The target is Tubulin-specific chaperone A: MADPRIKQLRIKTGILKRTYKEKISYEKEAEQIQEKIRKMQEEGQEVYYIKKQDQLLQETQNVIPDTQKRLNAAYHDLKTLVETETELEEAEEYLAAKAVIEESASHITA

The starting antibody Fv, with heavy (HC) and light (LC) chains each numbered sequentially: VH: QITLKESGPTLVKPTQTLTLTCTFSGFSLFAAHVEISWIRQPPGKALEWLASIDHDGDTENNPSLKSRLTVTKDTSKNQVVLTMTNMDPVDTATYYCARSDGRHGQYGLFKVWGQGTLVTVSS VL: DIQMTQSPSSLSTSVGDRVTITCRASQGILDKLAWYQQKPGKAPKLLIYAASKLASGVASRFSGSGSGTDFTFTISSLQPEDVATYFCQQYYFEPWTFGQGTKLEIK

The two are predicted to dock like this:
């Protein structure tokens, strides 16, 4: 019989892990677009193309606050489960959950 | 305009390996929010998600088929390739590739689909 | 895996009628539910996402509601071009899973 607590650990770990990667990726994308805009301005490229890149930058930047809220929620949701289900502490799923909590902890803002 | 198109053999024999190619245009697979998925539909039956690949080349496979599936990308050719080993007649289906945009947690939301390609597995 | 169960499996009704299709998830999926239309020989077309939001270019007679485990898809006034199979799909967590479909026909 599959333990439903093991299933929840796996799901919540996956959600945290994906959301963490998502935030890191969006921040990197925003930095790359900012640098591209700076180079285009230095090269004197046409305003139309610079504006298109600025629109992409704003779209990427606008997703980061939502992603941060989802990351904070996923972190605390998994952390609560890990703190509650200590009898599972030797399960692979429990150990994986703790690893992702530790990896993402420095990126939690609330 | 975003487009996807599946290509590959329409007939394979049991035990053979299927290789399907999804060729796309109108977007970059380097974008952090883009995933390409493979989804199949046996005739008259429900859709089944097979696998996904993201911009980093990270893949997720349906656990029920995990050891049979490999998904790779060739960004220079705008292609994603599905390899599925040990084909069986029950694998006869229309195979689709589809694009999702993971912004706002929308991974798995398939907004753009290819036309599909029917693959028949028969002796 | 999160199982998606649709009801009914088939439905035959008249032009102008209100159509209701339900979808139940085996666990809570928040509002991460999509509805697709599929006509014979064609790829699925996204109609509804986030349980209730219309996809771009989709007619307003299509609507969706629900959250958690119980979801409803509605066509307010059935049109001849709405003859198709309709699928729900959860995108809460992998593997992404689809309902078995509801085949809609006109009497």
């Amino acid at each position: 019989m599959a333990d439903p607590r093991i299933k929840q650990l796996r799901i919540k770990t996956g959600i945290l892990k994906r959301t963490y990667k998502e935030k890191i990726s969006y921040e990197k994308e925003a930095e790359q677009i900012q640098e591209k805009i700076r180079k285009m301005q230095e090269e004197g490229q046409e305003v139309y193309y610079i504006k298109k890149q600025d629109q992409l930058l704003q779209e990427t930047q606008n997703v980061i606050p939502d992603t941060q809220k989802r990351l904070n929620a996923a972190y605390h949701d998994l952390k609560t489960l890990v703190e509650t289900e200590t009898e599972l502490e030797e399960a692979e799923e429990y150990l994986a959950a703790k690893a992702v909590i530790e990896e993402s902890a420095s990126h939690i803002t609330a | 305009q975003i487009t996807l198109k599946e290509s590959g053999p329409t007939l394979v024999k049991p035990t053979q390996t299927l290789t399907l190619t999804c060729t796309f245009s109108g977007f970059s697979l380097f974008a952090a929010h883009v995933e390409i998925s493979w989804i199949r539909q046996p005739p008259g039956k429900a859709l089944e998600w097979l696998a996904s690949i993201d911009h980093d080349g990270d893949t997720e496979n349906n656990p029920s088929l995990k050891s049979r599936l490999t998904v790779t990308k060739d960004t220079s050719k705008n292609q994603v390739v599905l390899t599925m080993t040990n084909m069986d007649p029950v694998d006869t289906a229309t195979y689709y590739c589809a694009r999702s945009d993971g912004r706002h947690g929308q991974y798995g939301l398939f907004k753009v689909w290819g036309q599909g390609t029917l693959v028949t597995v028969s002796s | 895996d999160i199982q998606m169960t649709q009801s009914p499996s088939s439905l035959s009704t008249s032009v102008g009628d209100r159509v209701t299709i339900t979808c139940r998830a085996s666990q809570g999926i928040l509002d991460k539910l999509a509805w697709y239309q599929q006509k014979p020989g064609k790829a699925p077309k996204l109609l509804i996402y986030a349980a209730s939001k219309l996809a771009s270019g989709v007619a307003s007679r299509f609507s969706g509601s629900g959250s958690g485990t119980d979801f409803t898809f509605t066509i307010s006034s059935l049109q001849p071009e709405d003859v198709a199979t309709y699928f729900c799909q959860q995108y809460y967590f992998e593997p992404w899973t689809f309902g078995q479909g509801t085949k809609l026909e006109i009497k």

None of these binders has been made or assayed; structures and outcomes alike are predictions.

With HC H104→Y in place, predicted binding rises sharply. The CDR-H3 histidine rests against target V63 and hydrogen-bonds to D66. Tyrosine gives up that bond and packs against both residues, so broader coverage of this helical surface seems worth more than the polar contact. This variant becomes the parent, the design on which the next trial builds.

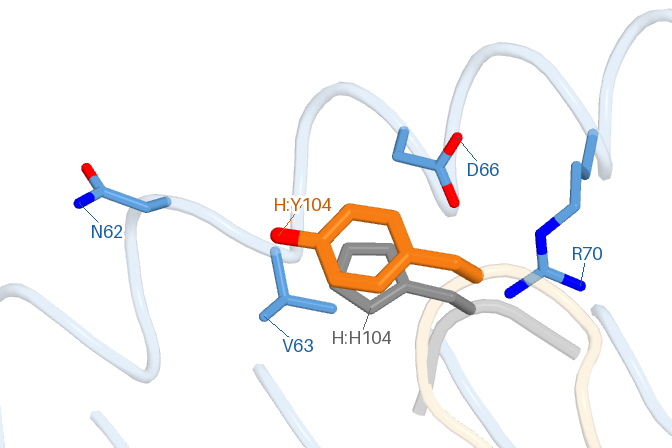
HC H104→Y, with the old side chain gray, the new one orange, and target N62, V63, D66 and R70 blue. Here and below, any dashes link polar atoms that lie close in one sampled model; the text counts only contacts that most of the models share.

Once HC G102→S is made, the modelled interaction is strengthened. In the parent, this CDR-H3 glycine only grazes target E22, Y26 and R70. Serine forms a hydrogen bond to target Y26 and, being less flexible, may also steady the loop. The mutation is carried forward.

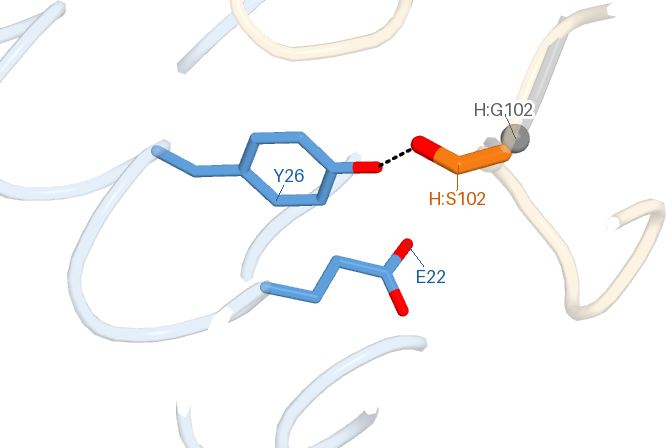
HC G102→S beside target E22 and Y26.

From what the model says, HC A32→S likely diminishes binding. The CDR-H1 alanine fits against target S25, Y26 and E29, with a backbone hydrogen bond to E29. Serine still bonds to that glutamate but no longer packs against it, suggesting that a plain methyl group suits the spot better. Alanine stays.

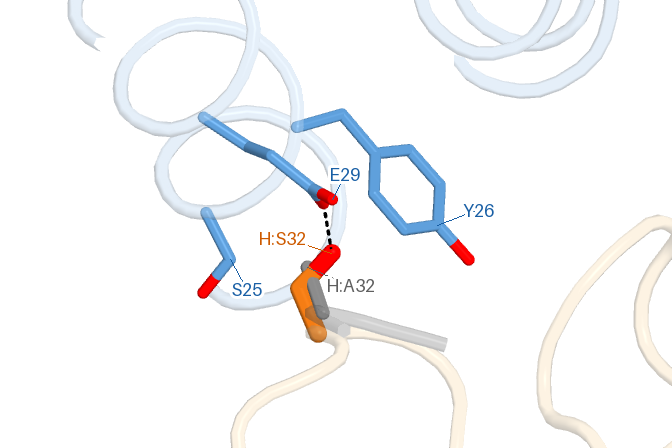
HC A32→S with target S25, Y26 and E29.

When LC F93→K is applied, contact with the target should weaken greatly. The CDR-L3 phenylalanine covers target I11, G14 and I15, a nonpolar patch where glycine leaves room for a ring. The lysine variant cannot be placed reliably, so a poor match between its charge and this patch is only an inference. The parent is retained.

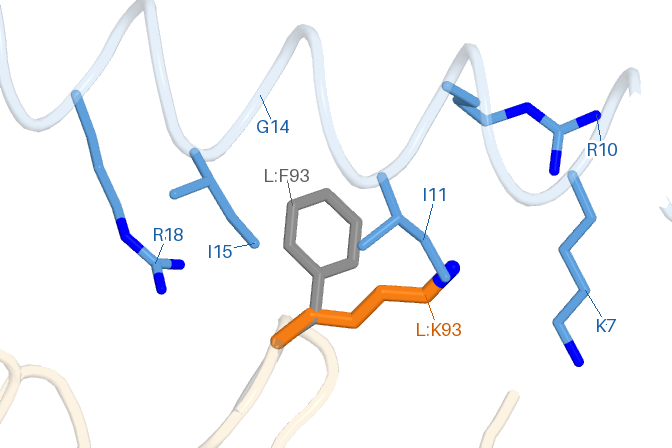
LC F93→K laid onto the parent's pose, near target R10, I11, G14, I15 and R18.

The interface with LC Y92→R is likely far worse than the parent's. This neighboring CDR-L3 tyrosine lies against target I11 and I15, whereas the variant has no dependable binding geometry. Arginine plausibly sacrifices aromatic packing while bringing positive charge to an already basic helix. Tyrosine is kept.

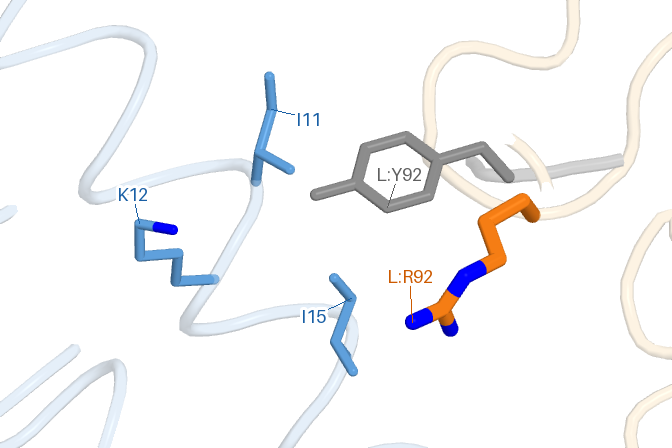
LC Y92→R with target I11, K12 and I15.

With HC G105→E in place, computed binding falls steeply. The CDR-H3 glycine only brushes target R70. Glutamate might seem a natural partner for that arginine, but the prediction settles on no trustworthy complex. The loop may need glycine's small size or backbone freedom, and the mutation is dropped.

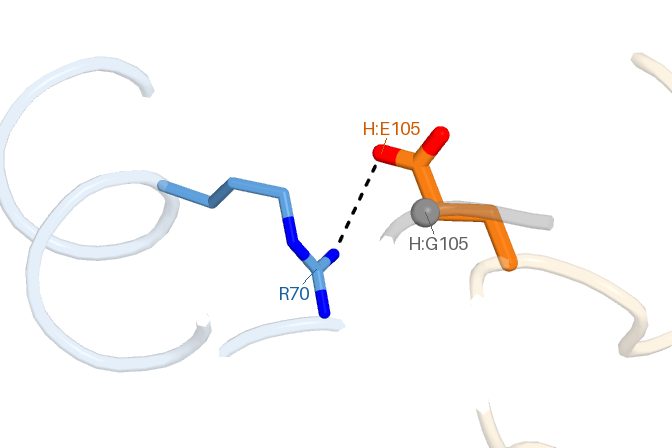
HC G105→E near target R70.

Once HC Y107→G is made, the predicted interaction is undermined. The CDR-H3 tyrosine packs against target R18 and E22 and hydrogen-bonds to the latter, while glycine scarcely reaches R18. Lost contact, a looser loop or both could be responsible. The parent is unchanged.

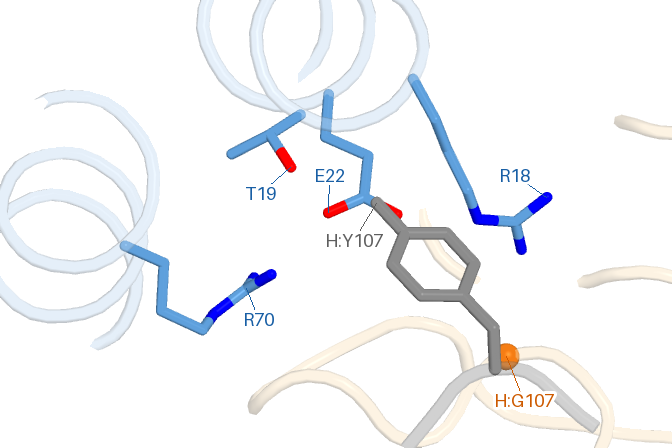
HC Y107→G among target R18, T19, E22 and R70.

According to the model, HC Y107→R likely enhances binding. Arginine keeps the packing against target R18, but loses tyrosine's contacts with target E22 and puts two positive charges close together. These contacts do not explain the gain. The mutation joins the parent.

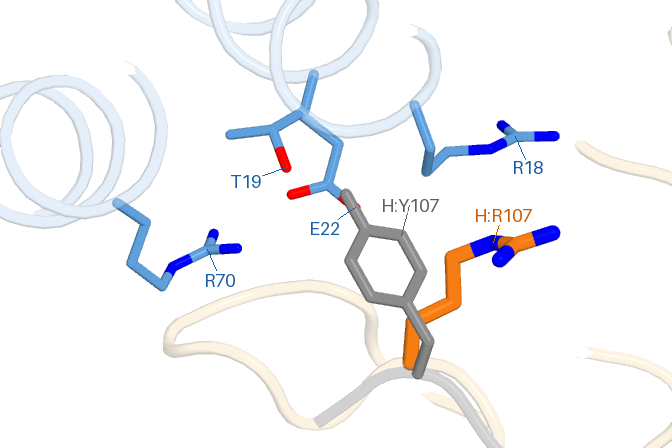
HC Y107→R among target R18, T19, E22 and R70.

When HC F30→T is applied, binding is expected to persist about unchanged. The CDR-H1 phenylalanine only skims target E29, and threonine makes no lasting contact, as befits a peripheral position. Elsewhere, LC Q27 gains a hydrogen bond to target Q8 without evident benefit. The mutation is not adopted.

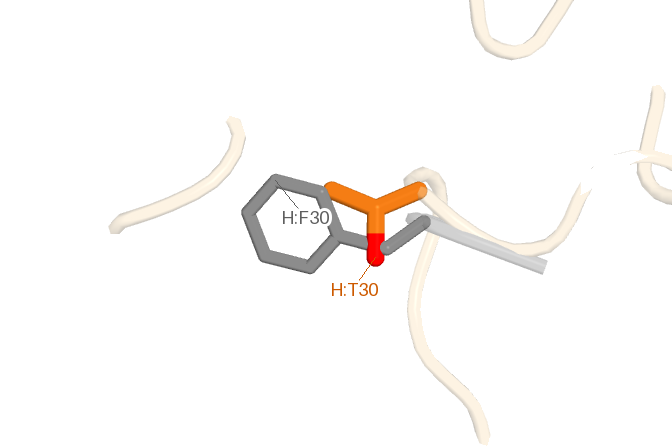
HC F30→T, with no target residue close enough to be drawn.

For HC H33→V, the interface is likely much poorer than the parent's. Valine packs against target Y26, which the CDR-H1 histidine hardly touches, but HC R103 loses its own packing on that ring. The new contact may come at the expense of a more valuable one. Histidine stays.

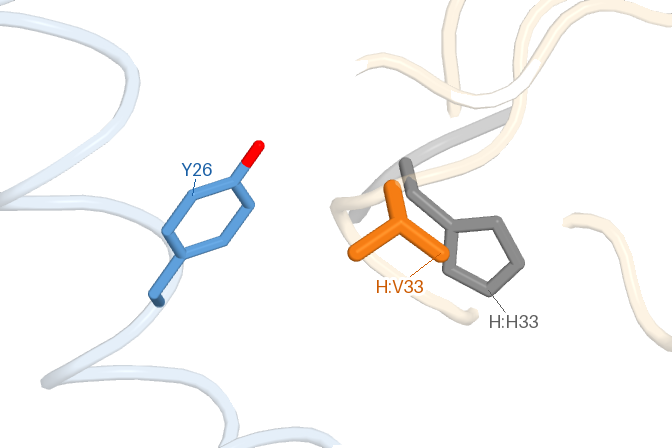
HC H33→V beside target Y26.

With LC Y92→D in place, predicted binding drops sharply. Tyrosine's packing against target I11 and I15 disappears, and the short, charged aspartate finds no stable partner. Since both charges fare badly here, losing the ring over the isoleucines is the simplest shared explanation. The parent stands.

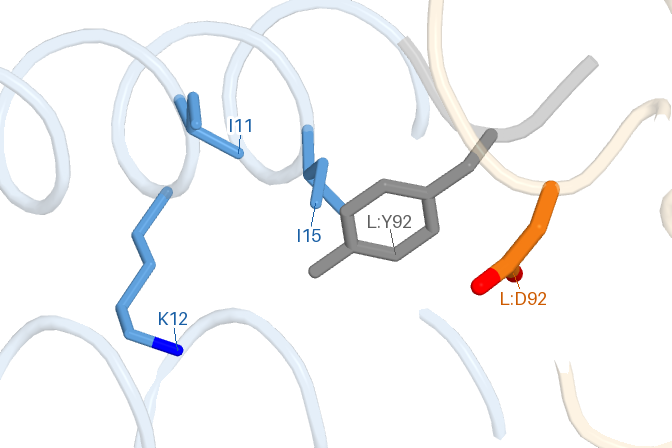
LC Y92→D with target I11, K12 and I15.

Once HC R103→K is made, the modelled interaction is severely undermined. The CDR-H3 arginine lies against target Y26 and V63. Lysine keeps the V63 contact but trades packing on Y26 for a backbone hydrogen bond. New packing of HC H33 on target Y26 and a backbone hydrogen bond between LC Y92 and target R18 do not compensate. Arginine's flat guanidinium group probably matters beyond its charge, and it is retained.

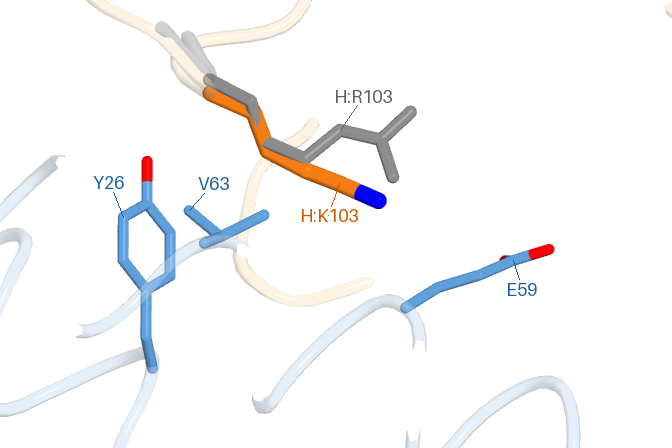
HC R103→K with target Y26, E59 and V63.

The model indicates that HC H33→F likely diminishes binding greatly. Histidine has only a glancing contact with target Y26, and the phenylalanine variant yields no reliable arrangement to inspect. Together with the valine result, this suggests that histidine's shape or polarity supports the surrounding loops. It remains in the parent.

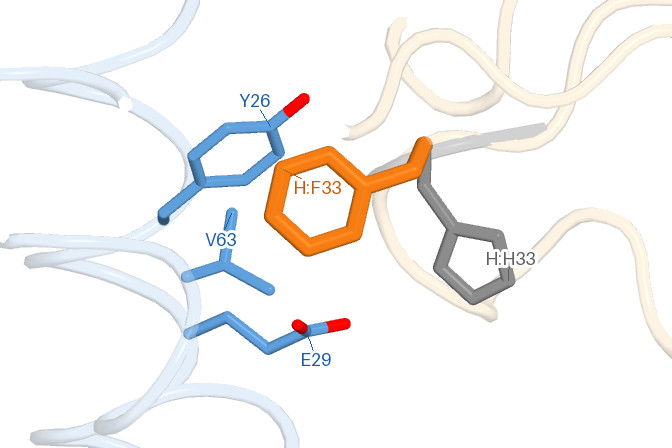
HC H33→F laid onto the parent's pose, near target Y26, E29 and V63.

When HC D56→E is applied, predicted binding should hold roughly level. The CDR-H2 aspartate both packs against target K21 and forms a salt bridge with it. Glutamate keeps only the bridge, so charge appears to count for more than length. The parent keeps aspartate.

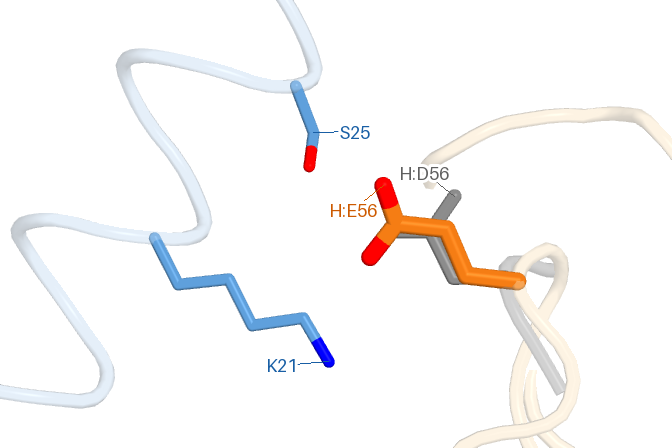
HC D56→E beside target K21 and S25.

The interface with HC R107→I is likely worse than the parent's. Isoleucine still packs against target R18 and removes the pairing of like charges, but HC R103 loses its packing on target Y26. The branched side chain may shift CDR-H3. Arginine stays.

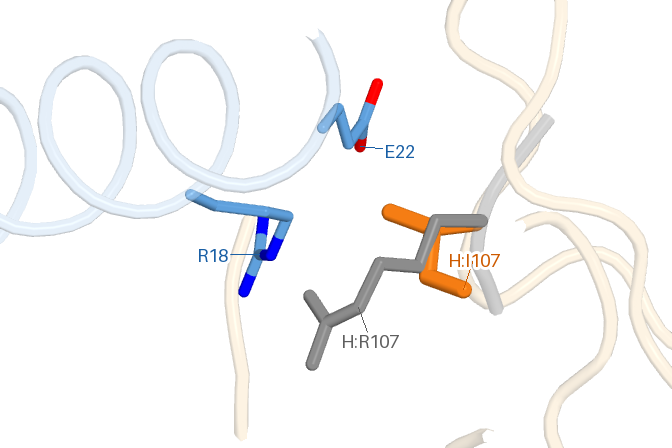
HC R107→I with target R18 and E22.

With HC D54→N in place, computed binding falls. The CDR-H2 aspartate forms salt bridges with target R18 and K21, while the similarly sized but neutral asparagine holds neither. HC D56 also loses its bridge to target K21, although LC Y92 gains a backbone hydrogen bond to target R18. The charge seems to organize a small network, and aspartate is kept.

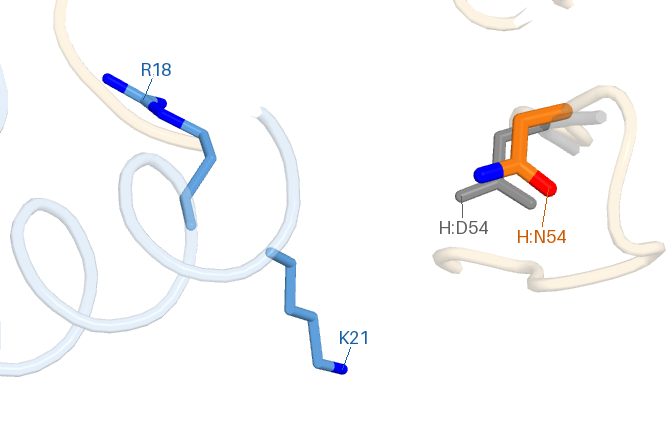
HC D54→N near target R18 and K21.

Once HC R107→A is made, the predicted interaction is preserved at about the parent's level. Alanine gives up most contact with target R18 but also removes the adjacent like charge, effects that may offset each other. Elsewhere, LC Q27 moves its hydrogen bond from target K7 to Q8, and LC D1 gains a backbone hydrogen bond to target K7. LC Y92 loses its packing on target I11, and HC E35 comes close to the like-charged target E22. The mutation is not carried forward.

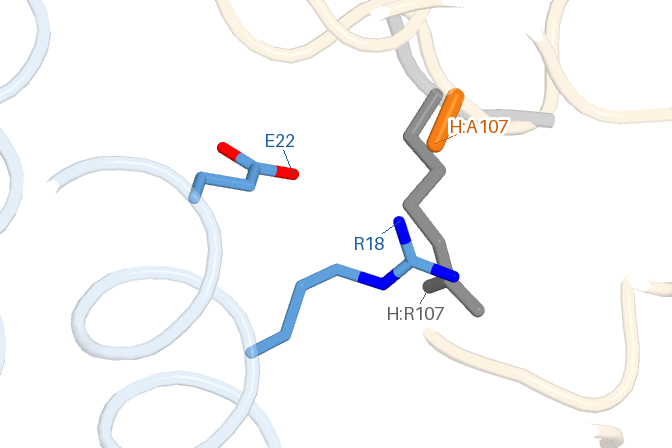
HC R107→A with target R18 and E22.

The best design overall is HC H104→Y/G102→S/Y107→R, which has a confidently modelled interface and is predicted to bind far better than the start: VH: QITLKESGPTLVKPTQTLTLTCTFSGFSLFAAHVEISWIRQPPGKALEWLASIDHDGDTENNPSLKSRLTVTKDTSKNQVVLTMTNMDPVDTATYYCARSDSRYGQRGLFKVWGQGTLVTVSS VL: DIQMTQSPSSLSTSVGDRVTITCRASQGILDKLAWYQQKPGKAPKLLIYAASKLASGVASRFSGSGSGTDFTFTISSLQPEDVATYFCQQYYFEPWTFGQGTKLEIK

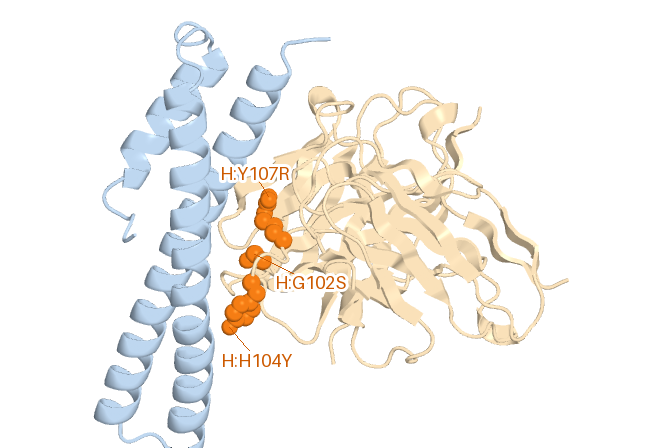
The whole final complex, with the target pale blue, the binder pale orange, and HC H104→Y/G102→S/Y107→R as orange spheres.

The predictions favor a binder that serves three patches on the target's helices. The nonpolar patch at target I11, G14 and I15 wants the aromatic rings of LC Y92 and F93. The basic pair, target R18 and K21, wants acids, supplied by HC E35, D54, D56 and D58. Of these, HC 54 needs its charge, HC 56 accepts either acid, and the other two are supported by modelled contacts alone. The surface spanning target Y26, V63 and D66 favors a small hydrogen-bonding serine at HC 102, arginine at HC 103 and tyrosine at HC 104, with HC A32 fitting against target S25, Y26 and E29.

HC 107 follows no simple size or charge rule: arginine and alanine do about equally well, ahead of tyrosine, isoleucine and glycine. HC 30 tolerates threonine. The predictions argue against charged residues at LC 92, lysine at LC 93 or HC 103, serine at HC 32, and asparagine at HC 54. They also disfavor hydrophobic replacements for HC H33 and glutamate for HC G105, two residues whose scant contact with the target does not make them free to change.